Fitting a nanobody to a DUF2812 domain-containing protein from Mumia

A surface that mixes acidic and greasy side chains poses a chemical problem: a binder gains by covering the greasy groups, but pays for pulling water away from the charges beside them. The site on this DUF2812 domain-containing protein from Mumia is such a surface, formed mainly by a helix and the tail of the chain.

The target sequence is: MSATTRAYWFIPYRMRETQVIEEWFEAQAKQGWVAERLVWLSAIRLVLQRRDDRPTYRYAIDPRTYPDAEEDALLTSAGWEDIGPLAGKDVWRVPYEGERPDFLYAD

The starting binder, a nanobody of 116 residues, is: QLQLVESGGGLVQAGGSLRLSCTASGSTRLIGWFRQGPGKEREFVAVINVRRGRLYYVDSVKGRFTISRDNAKNTLYLQMNSLKSEDTAVYYCAATGVGGAGFPYWGKGTRVTVSS

Residues are numbered sequentially along each chain, without an antibody numbering scheme. Nothing here has been tested at the bench, so structures and binding effects alike are computed predictions. Each mutant is made from, and compared with, the best design so far, called the template. The first template has no reliable bound pose.

Problem. The binder's Arg29, Arg52 and Gly102 lie in its three recognition loops, CDR1, CDR2 and CDR3, with no assignable contacts. Does R29Y+R52N+G102K leave binding unchanged?

Solution. No, predicted binding goes down, and the template stays. The mutant also lacks a dependable pose, so contacts cannot explain the decline.

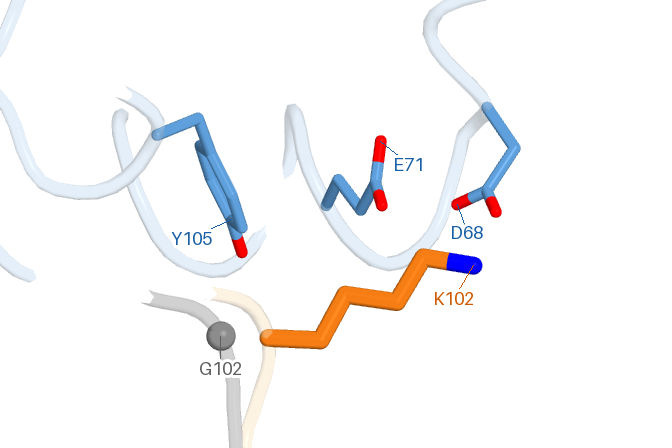
G102K near target Asp68, Glu71 and Tyr105, with the old binder laid onto the new pose, the old side chain gray, the new one orange and target residues blue. The close-ups each come from a single predicted structure, whose polar contacts are dashed; the discussion ignores those that don't recur across predictions.

Problem. R29Y+R52N+P104K puts the lysine farther along CDR3, again with no known contacts to lose. How does it rate?

Solution. Most likely harmful, by the prediction, and it is dropped. The pose remains uncertain, and no single change can be blamed.

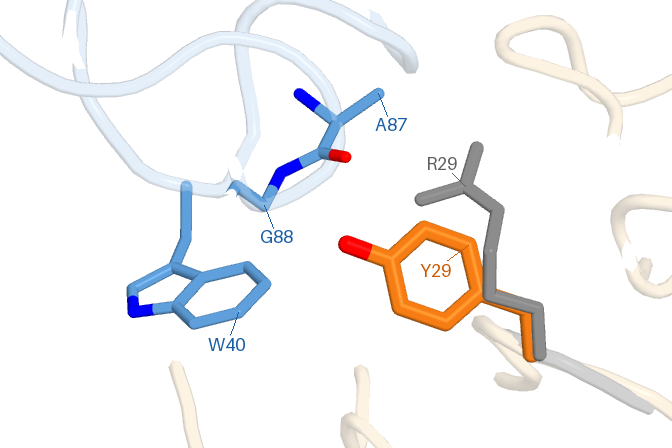
R29Y near target Trp40, Ala87 and Gly88, with the old binder laid onto the new pose.

Problem. R29L+N49D+G102R alters all three loops of the still unplaced binder. Does it weaken or strengthen the grip?

Solution. It weakens the predicted grip and is set aside. No trustworthy pose emerges to suggest why.

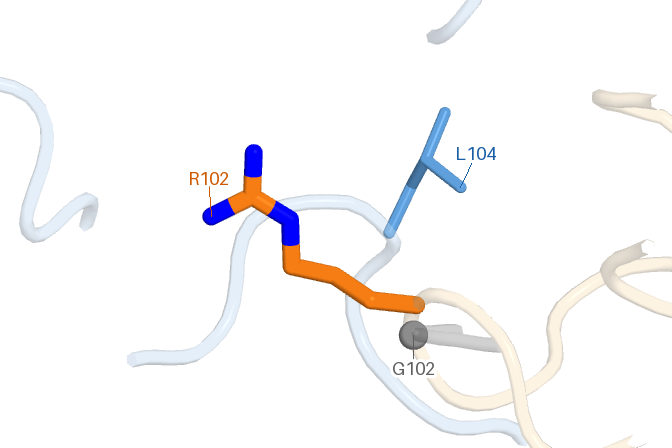
G102R near target Leu104, with the old binder laid onto the new pose.

Problem. The binder's Arg52 in CDR2, Tyr56 just beyond it and Ala101 in CDR3 have no established partners. How does R52I+Y56N+A101S alter the interaction?

Solution. The predicted interaction is greatly enhanced, and this mutant becomes the template. A definite pose appears, with Ile52 against target Tyr105 and Ala106, Asn56 against target Leu104, and Ser101 against target Asp68. Trimming two large side chains may let CDR2 approach the tail, though the credit cannot be divided among the changes.

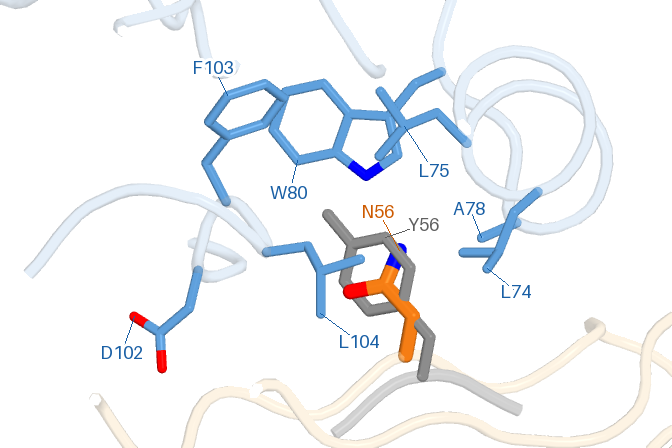
Y56N among target Leu74, Leu75, Ala78, Trp80 and Leu104.

Problem. The binder's Leu55, at the end of CDR2, only grazes target Leu104. Is binding preserved, improved or reduced following L55K?

Solution. Predicted binding is improved, and L55K joins the template. Lys55 makes the same glancing contact. Elsewhere, binder Val58 meets target Ser77 and binder Lys62 hydrogen-bonds to the backbone of target Ala78, while binder Gly102 loses its backbone hydrogen bond to target Asp68. Lysine plausibly suits an exposed edge near an acidic surface better than leucine does.

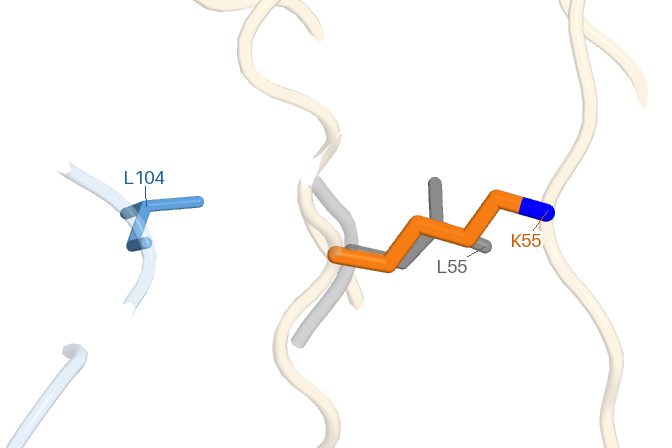
L55K beside target Leu104.

Problem. The binder's Leu30 in CDR1 rests against target Glu71 and Leu104. Does L30N leave binding unchanged?

Solution. No, computed binding falls sharply and the pose becomes unreliable, so Leu30 stays. Asparagine is close to leucine in size but polar, which suggests that this spot needs a greasy side chain to cover the target's leucine.

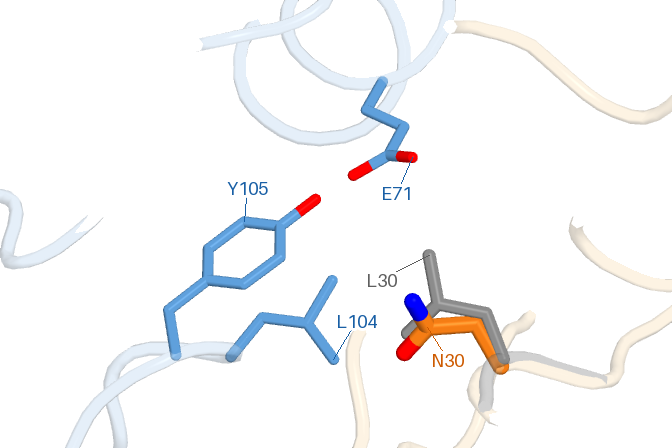
L30N, overlaid on the template's pose, near target Glu71, Leu104 and Tyr105.

Problem. Binder Arg29 forms a salt bridge with target Glu71, and binder Ile52 lies along target Tyr105 to Asp107. Binder Arg54 lies along target Asp102 to Leu104, pairs with the charge of Asp102, and hydrogen-bonds to the target backbone at Ala106 and Asp107. How does R29K+I52V+R54D rate?

Solution. It is predicted to be very harmful and is not kept. No convincing pose remains. R54D is a natural suspect, since it brings a short acid to an acidic tail, but it is not tested alone.

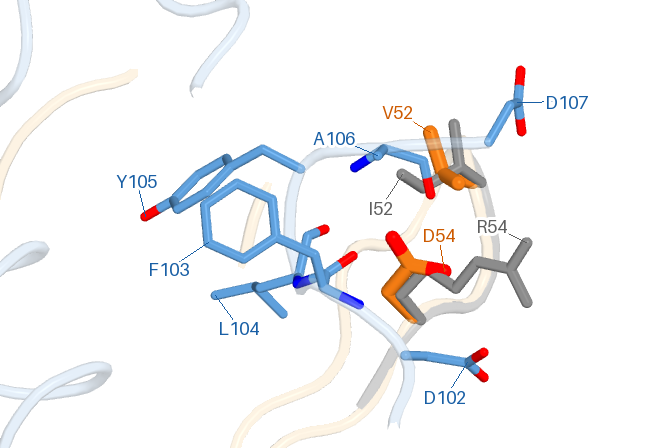
R54D and I52V, overlaid on the template's pose, along target Asp102 to Asp107.

Problem. Binder Arg29 pairs with target Glu71, and the framework residue Val47 touches target Leu74 and Leu104. The binder's Phe103 in CDR3 contacts target Glu70 and Leu74, with a backbone hydrogen bond to Glu70. Does R29K+V47Y+F103Y weaken or strengthen the grip?

Solution. It severely weakens the modelled grip, and the template stands. The mutant cannot be placed reliably. A tyrosine may be too large for the space valine fills beside two leucines, although the other changes could contribute.

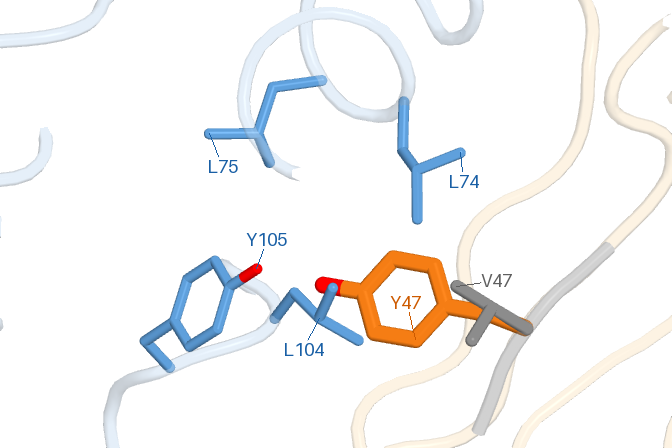
V47Y, overlaid on the template's pose, near target Leu74, Leu75, Leu104 and Tyr105.

Problem. The binder's Asn49 in CDR2 sits against target Leu104 and hydrogen-bonds to its backbone. How does N49K alter the interaction?

Solution. The predicted interaction is greatly diminished, and Asn49 is retained. The pose is no longer dependable. Lysine probably overshoots the backbone group that the short amide reaches, and brings a charge into close quarters.

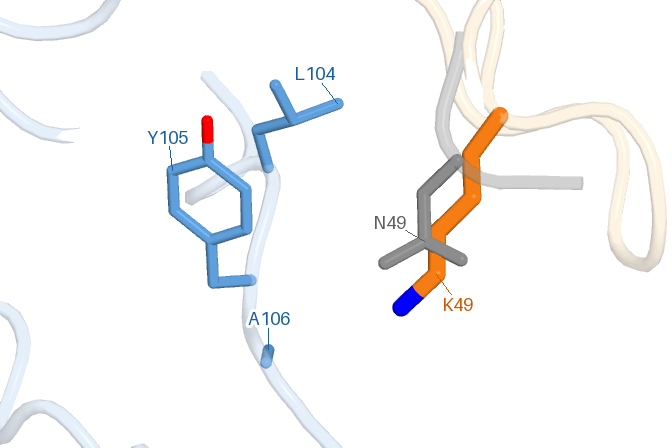
N49K near target Leu104, Tyr105 and Ala106.

Problem. Binder Asn49 holds target Leu104, binder Asn56 now touches target Ala78, and binder Phe103 leans on target Glu70 and Leu74. Is binding preserved, improved or reduced following N49L+N56T+F103R?

Solution. Predicted binding is much reduced, with no settled pose, and the mutant is discarded. The changes disturb contacts with both helix and tail, so the loss could arise at either.

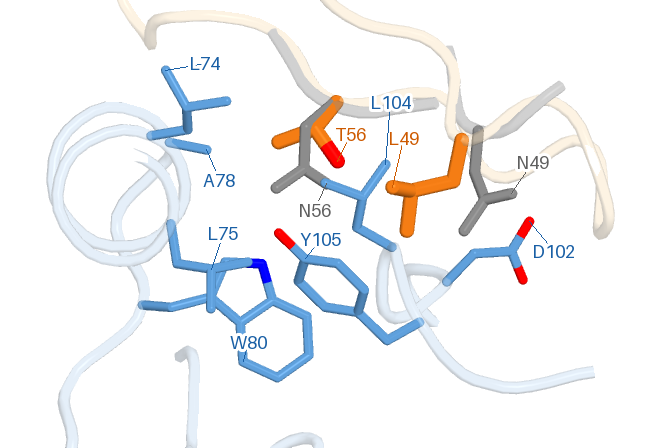
N56T and N49L, overlaid on the template's pose, near target Ala78, Trp80, Asp102 and Leu104.

Problem. Leucine is about the size of binder Asn49, whose amide bonds to the backbone of target Leu104. Does N49L alone leave binding unchanged?

Solution. No, predicted binding drops steeply, and the template stays. Leu49 settles against target Tyr105 without the hydrogen bond. Binder Ile52 loses target Tyr105 and Ala106, and binder Phe34 loses target Leu74. The amide seems to hold the tail in register for its neighbours. This change alone could account for a loss like the previous mutant's.

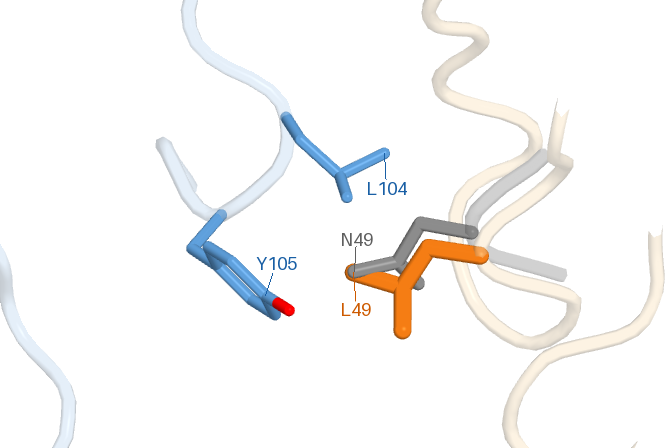
N49L beside target Leu104 and Tyr105.

Problem. N49I offers a side chain that branches nearer the backbone in place of the same amide contact with target Leu104. How does it rate?

Solution. Very harmful, according to the prediction, and it is rejected. No reliable pose is found. Isoleucine's side chain cannot form a hydrogen bond either, and together with lysine and leucine it points to a need for a short, polar residue here.

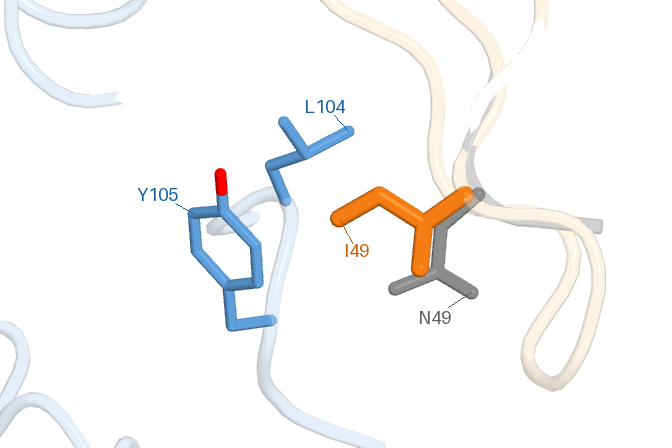
N49I, overlaid on the template's pose, near target Leu104 and Tyr105.

Problem. The binder's Ile52 lies against target Tyr105, Ala106 and Asp107. Does I52N weaken or strengthen the grip?

Solution. Neither: the predicted grip is essentially unchanged, and the template keeps Ile52. Asn52 hydrogen-bonds to the target backbone at Leu104 and Ala106. Binder Arg54 gains packing against target Ala106, while binder Val58 leaves target Ser77. Bonds to the tail's backbone apparently make up for the lost greasy contact.

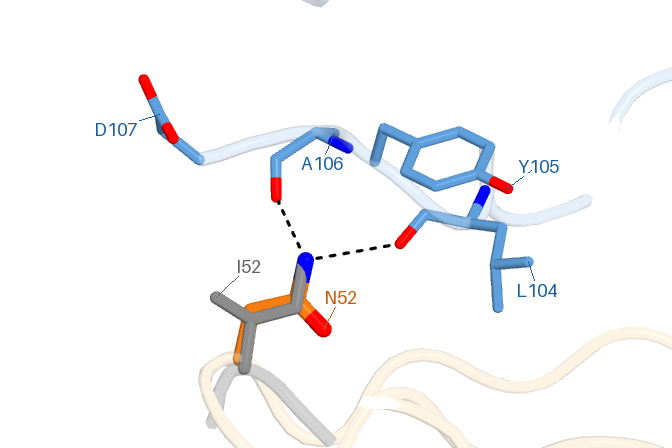
I52N beside target Leu104 to Asp107.

Problem. Binder Arg29 and Arg54 form salt bridges with target Glu71 and Asp102 respectively, and binder Phe103 covers target Glu70 and Leu74. How does R29K+R54P+F103R alter the interaction?

Solution. The computed interaction is heavily diminished, and nothing is carried forward. The binder has no clear placement. Proline would remove arginine's hydrogen bonds to the tail and constrain CDR2, while F103R would put a charge by a target leucine, but these effects cannot be separated.

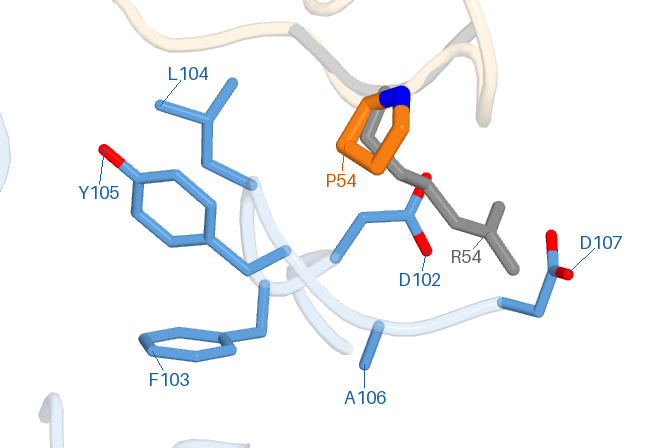
R54P, overlaid on the template's pose, along target Asp102 to Asp107.

Problem. Binder Arg54 meets the target's tail through packing, charge and hydrogen bonds to the backbone. Is binding preserved, improved or reduced following R54W?

Solution. It is expected to be greatly reduced, so Arg54 stays. This single change is enough to leave the pose uncertain. Tryptophan offers ample surface, but its rigid rings probably cannot match arginine's flexible reach and hydrogen-bonding tip.

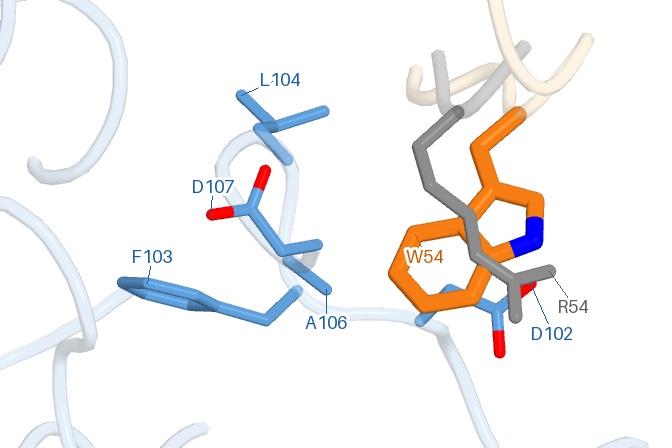
R54W near target Asp102, Phe103, Leu104, Ala106 and Asp107.

Problem. The binder's Asn49, Ile52 and Arg54 together hold the target from Asp102 to Asp107. Does N49F+I52H+R54F leave binding unchanged?

Solution. No, predicted binding goes far down, and the template is kept. There is no credible pose to inspect, but the result fits the earlier losses from replacing Asn49 or Arg54 alone. Phenylalanine can supply the hydrogen bonds of neither.

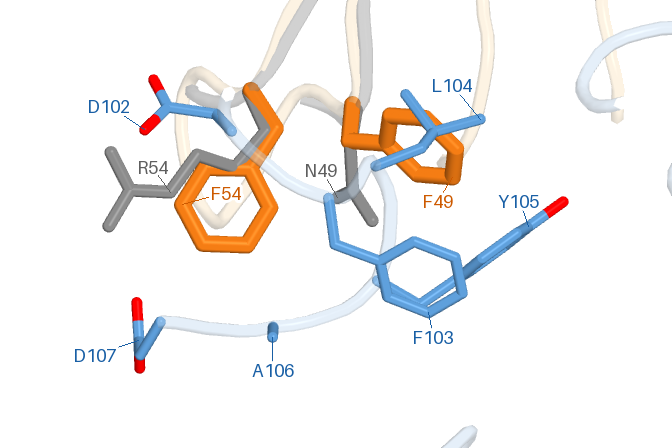
R54F and N49F, overlaid on the template's pose, along target Asp102 to Asp107.

Problem. Binder Val47 contacts target Leu74 and Leu104. How does V47I, which adds one carbon, rate?

Solution. Most likely neutral, by the prediction, so Val47 remains. Ile47 touches the same leucines. Binder Leu30 gains target Tyr105, and hydrogen bonds form from binder Asn56 to the target's Asp102 backbone and from the binder's Gly102 backbone to target Asp68. Binder Val58 and Lys62 let go of target Ser77 and Ala78. The gains and losses appear to cancel.

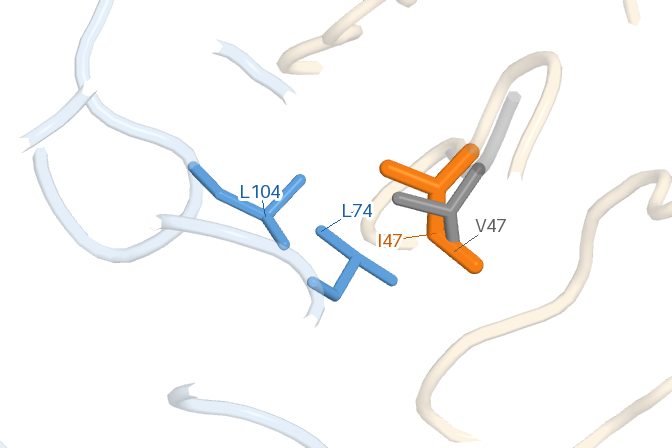
V47I beside target Leu74 and Leu104.

Problem. The binder's Arg29 forms a salt bridge with target Glu71. Does R29E, which reverses its charge, weaken or strengthen the grip?

Solution. It strengthens the predicted grip, and R29E enters the template. Glu29 has no lasting contact with the target. Binder Leu30 gains target Tyr105, and binder Arg51 hydrogen-bonds to the backbone of target Ala106. Against this, binder Arg54 loses its salt bridge with target Asp102 and nears the like charge of target Arg58, while binder Phe34 and Ile52 lose target Leu74 and Asp107 respectively. These contacts do not clearly explain the gain, but they suggest that a modelled salt bridge can be dispensable.

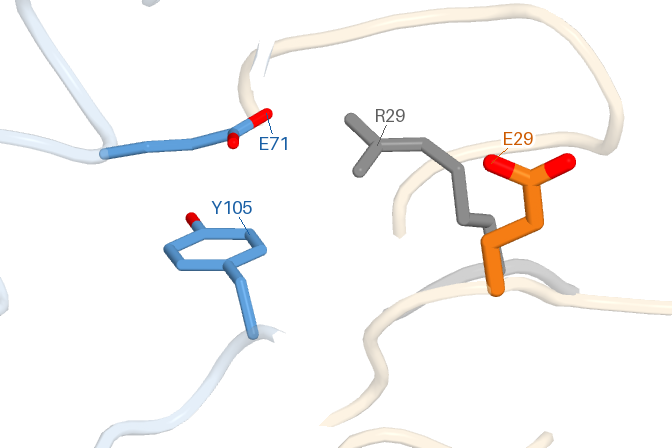
R29E near target Glu71 and Tyr105.

The best design overall carries R29E+R52I+L55K+Y56N+A101S. It is predicted to bind far better than the starting nanobody, and its interface is modelled with confidence.

Its sequence is: QLQLVESGGGLVQAGGSLRLSCTASGSTELIGWFRQGPGKEREFVAVINVRIGRKNYVDSVKGRFTISRDNAKNTLYLQMNSLKSEDTAVYYCAATGVGGSGFPYWGKGTRVTVSS

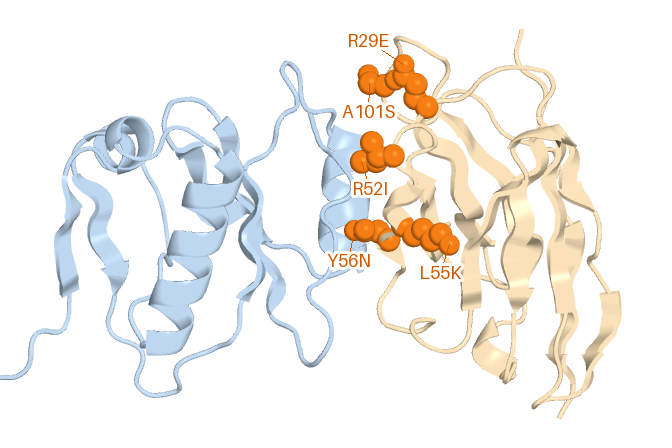
The whole final complex, with the target pale blue, the binder pale orange and the side chains that differ from the start shown as orange spheres.

The predictions favor a binder that covers target Leu74 and Leu104 with nonpolar side chains while hydrogen-bonding to the backbone of the tail. The binder's Leu30, Phe44, Val47 and Phe103 provide the cover, and isoleucine serves about equally well at 47. Its short Asn49 and long Arg54 bond to the tail's backbone, and neither tolerates any replacement tried. Binder Asn56 reaches target Ala78, Trp80 and the Asp102 backbone, and binder Ser101 touches target Asp68, though their separate contributions are unknown.

Elsewhere on the binder, the predictions accept isoleucine or asparagine at 52, prefer lysine to leucine at 55, and prefer glutamate to arginine at 29, so an acidic site does not reward positive charge everywhere. They argue against a polar residue at 30, greasy or long charged residues at 49, and giving up arginine at 54. Less certainly, since these were tried only alongside other changes, they also discourage a bulky ring at binder position 47 and a charge at binder position 103.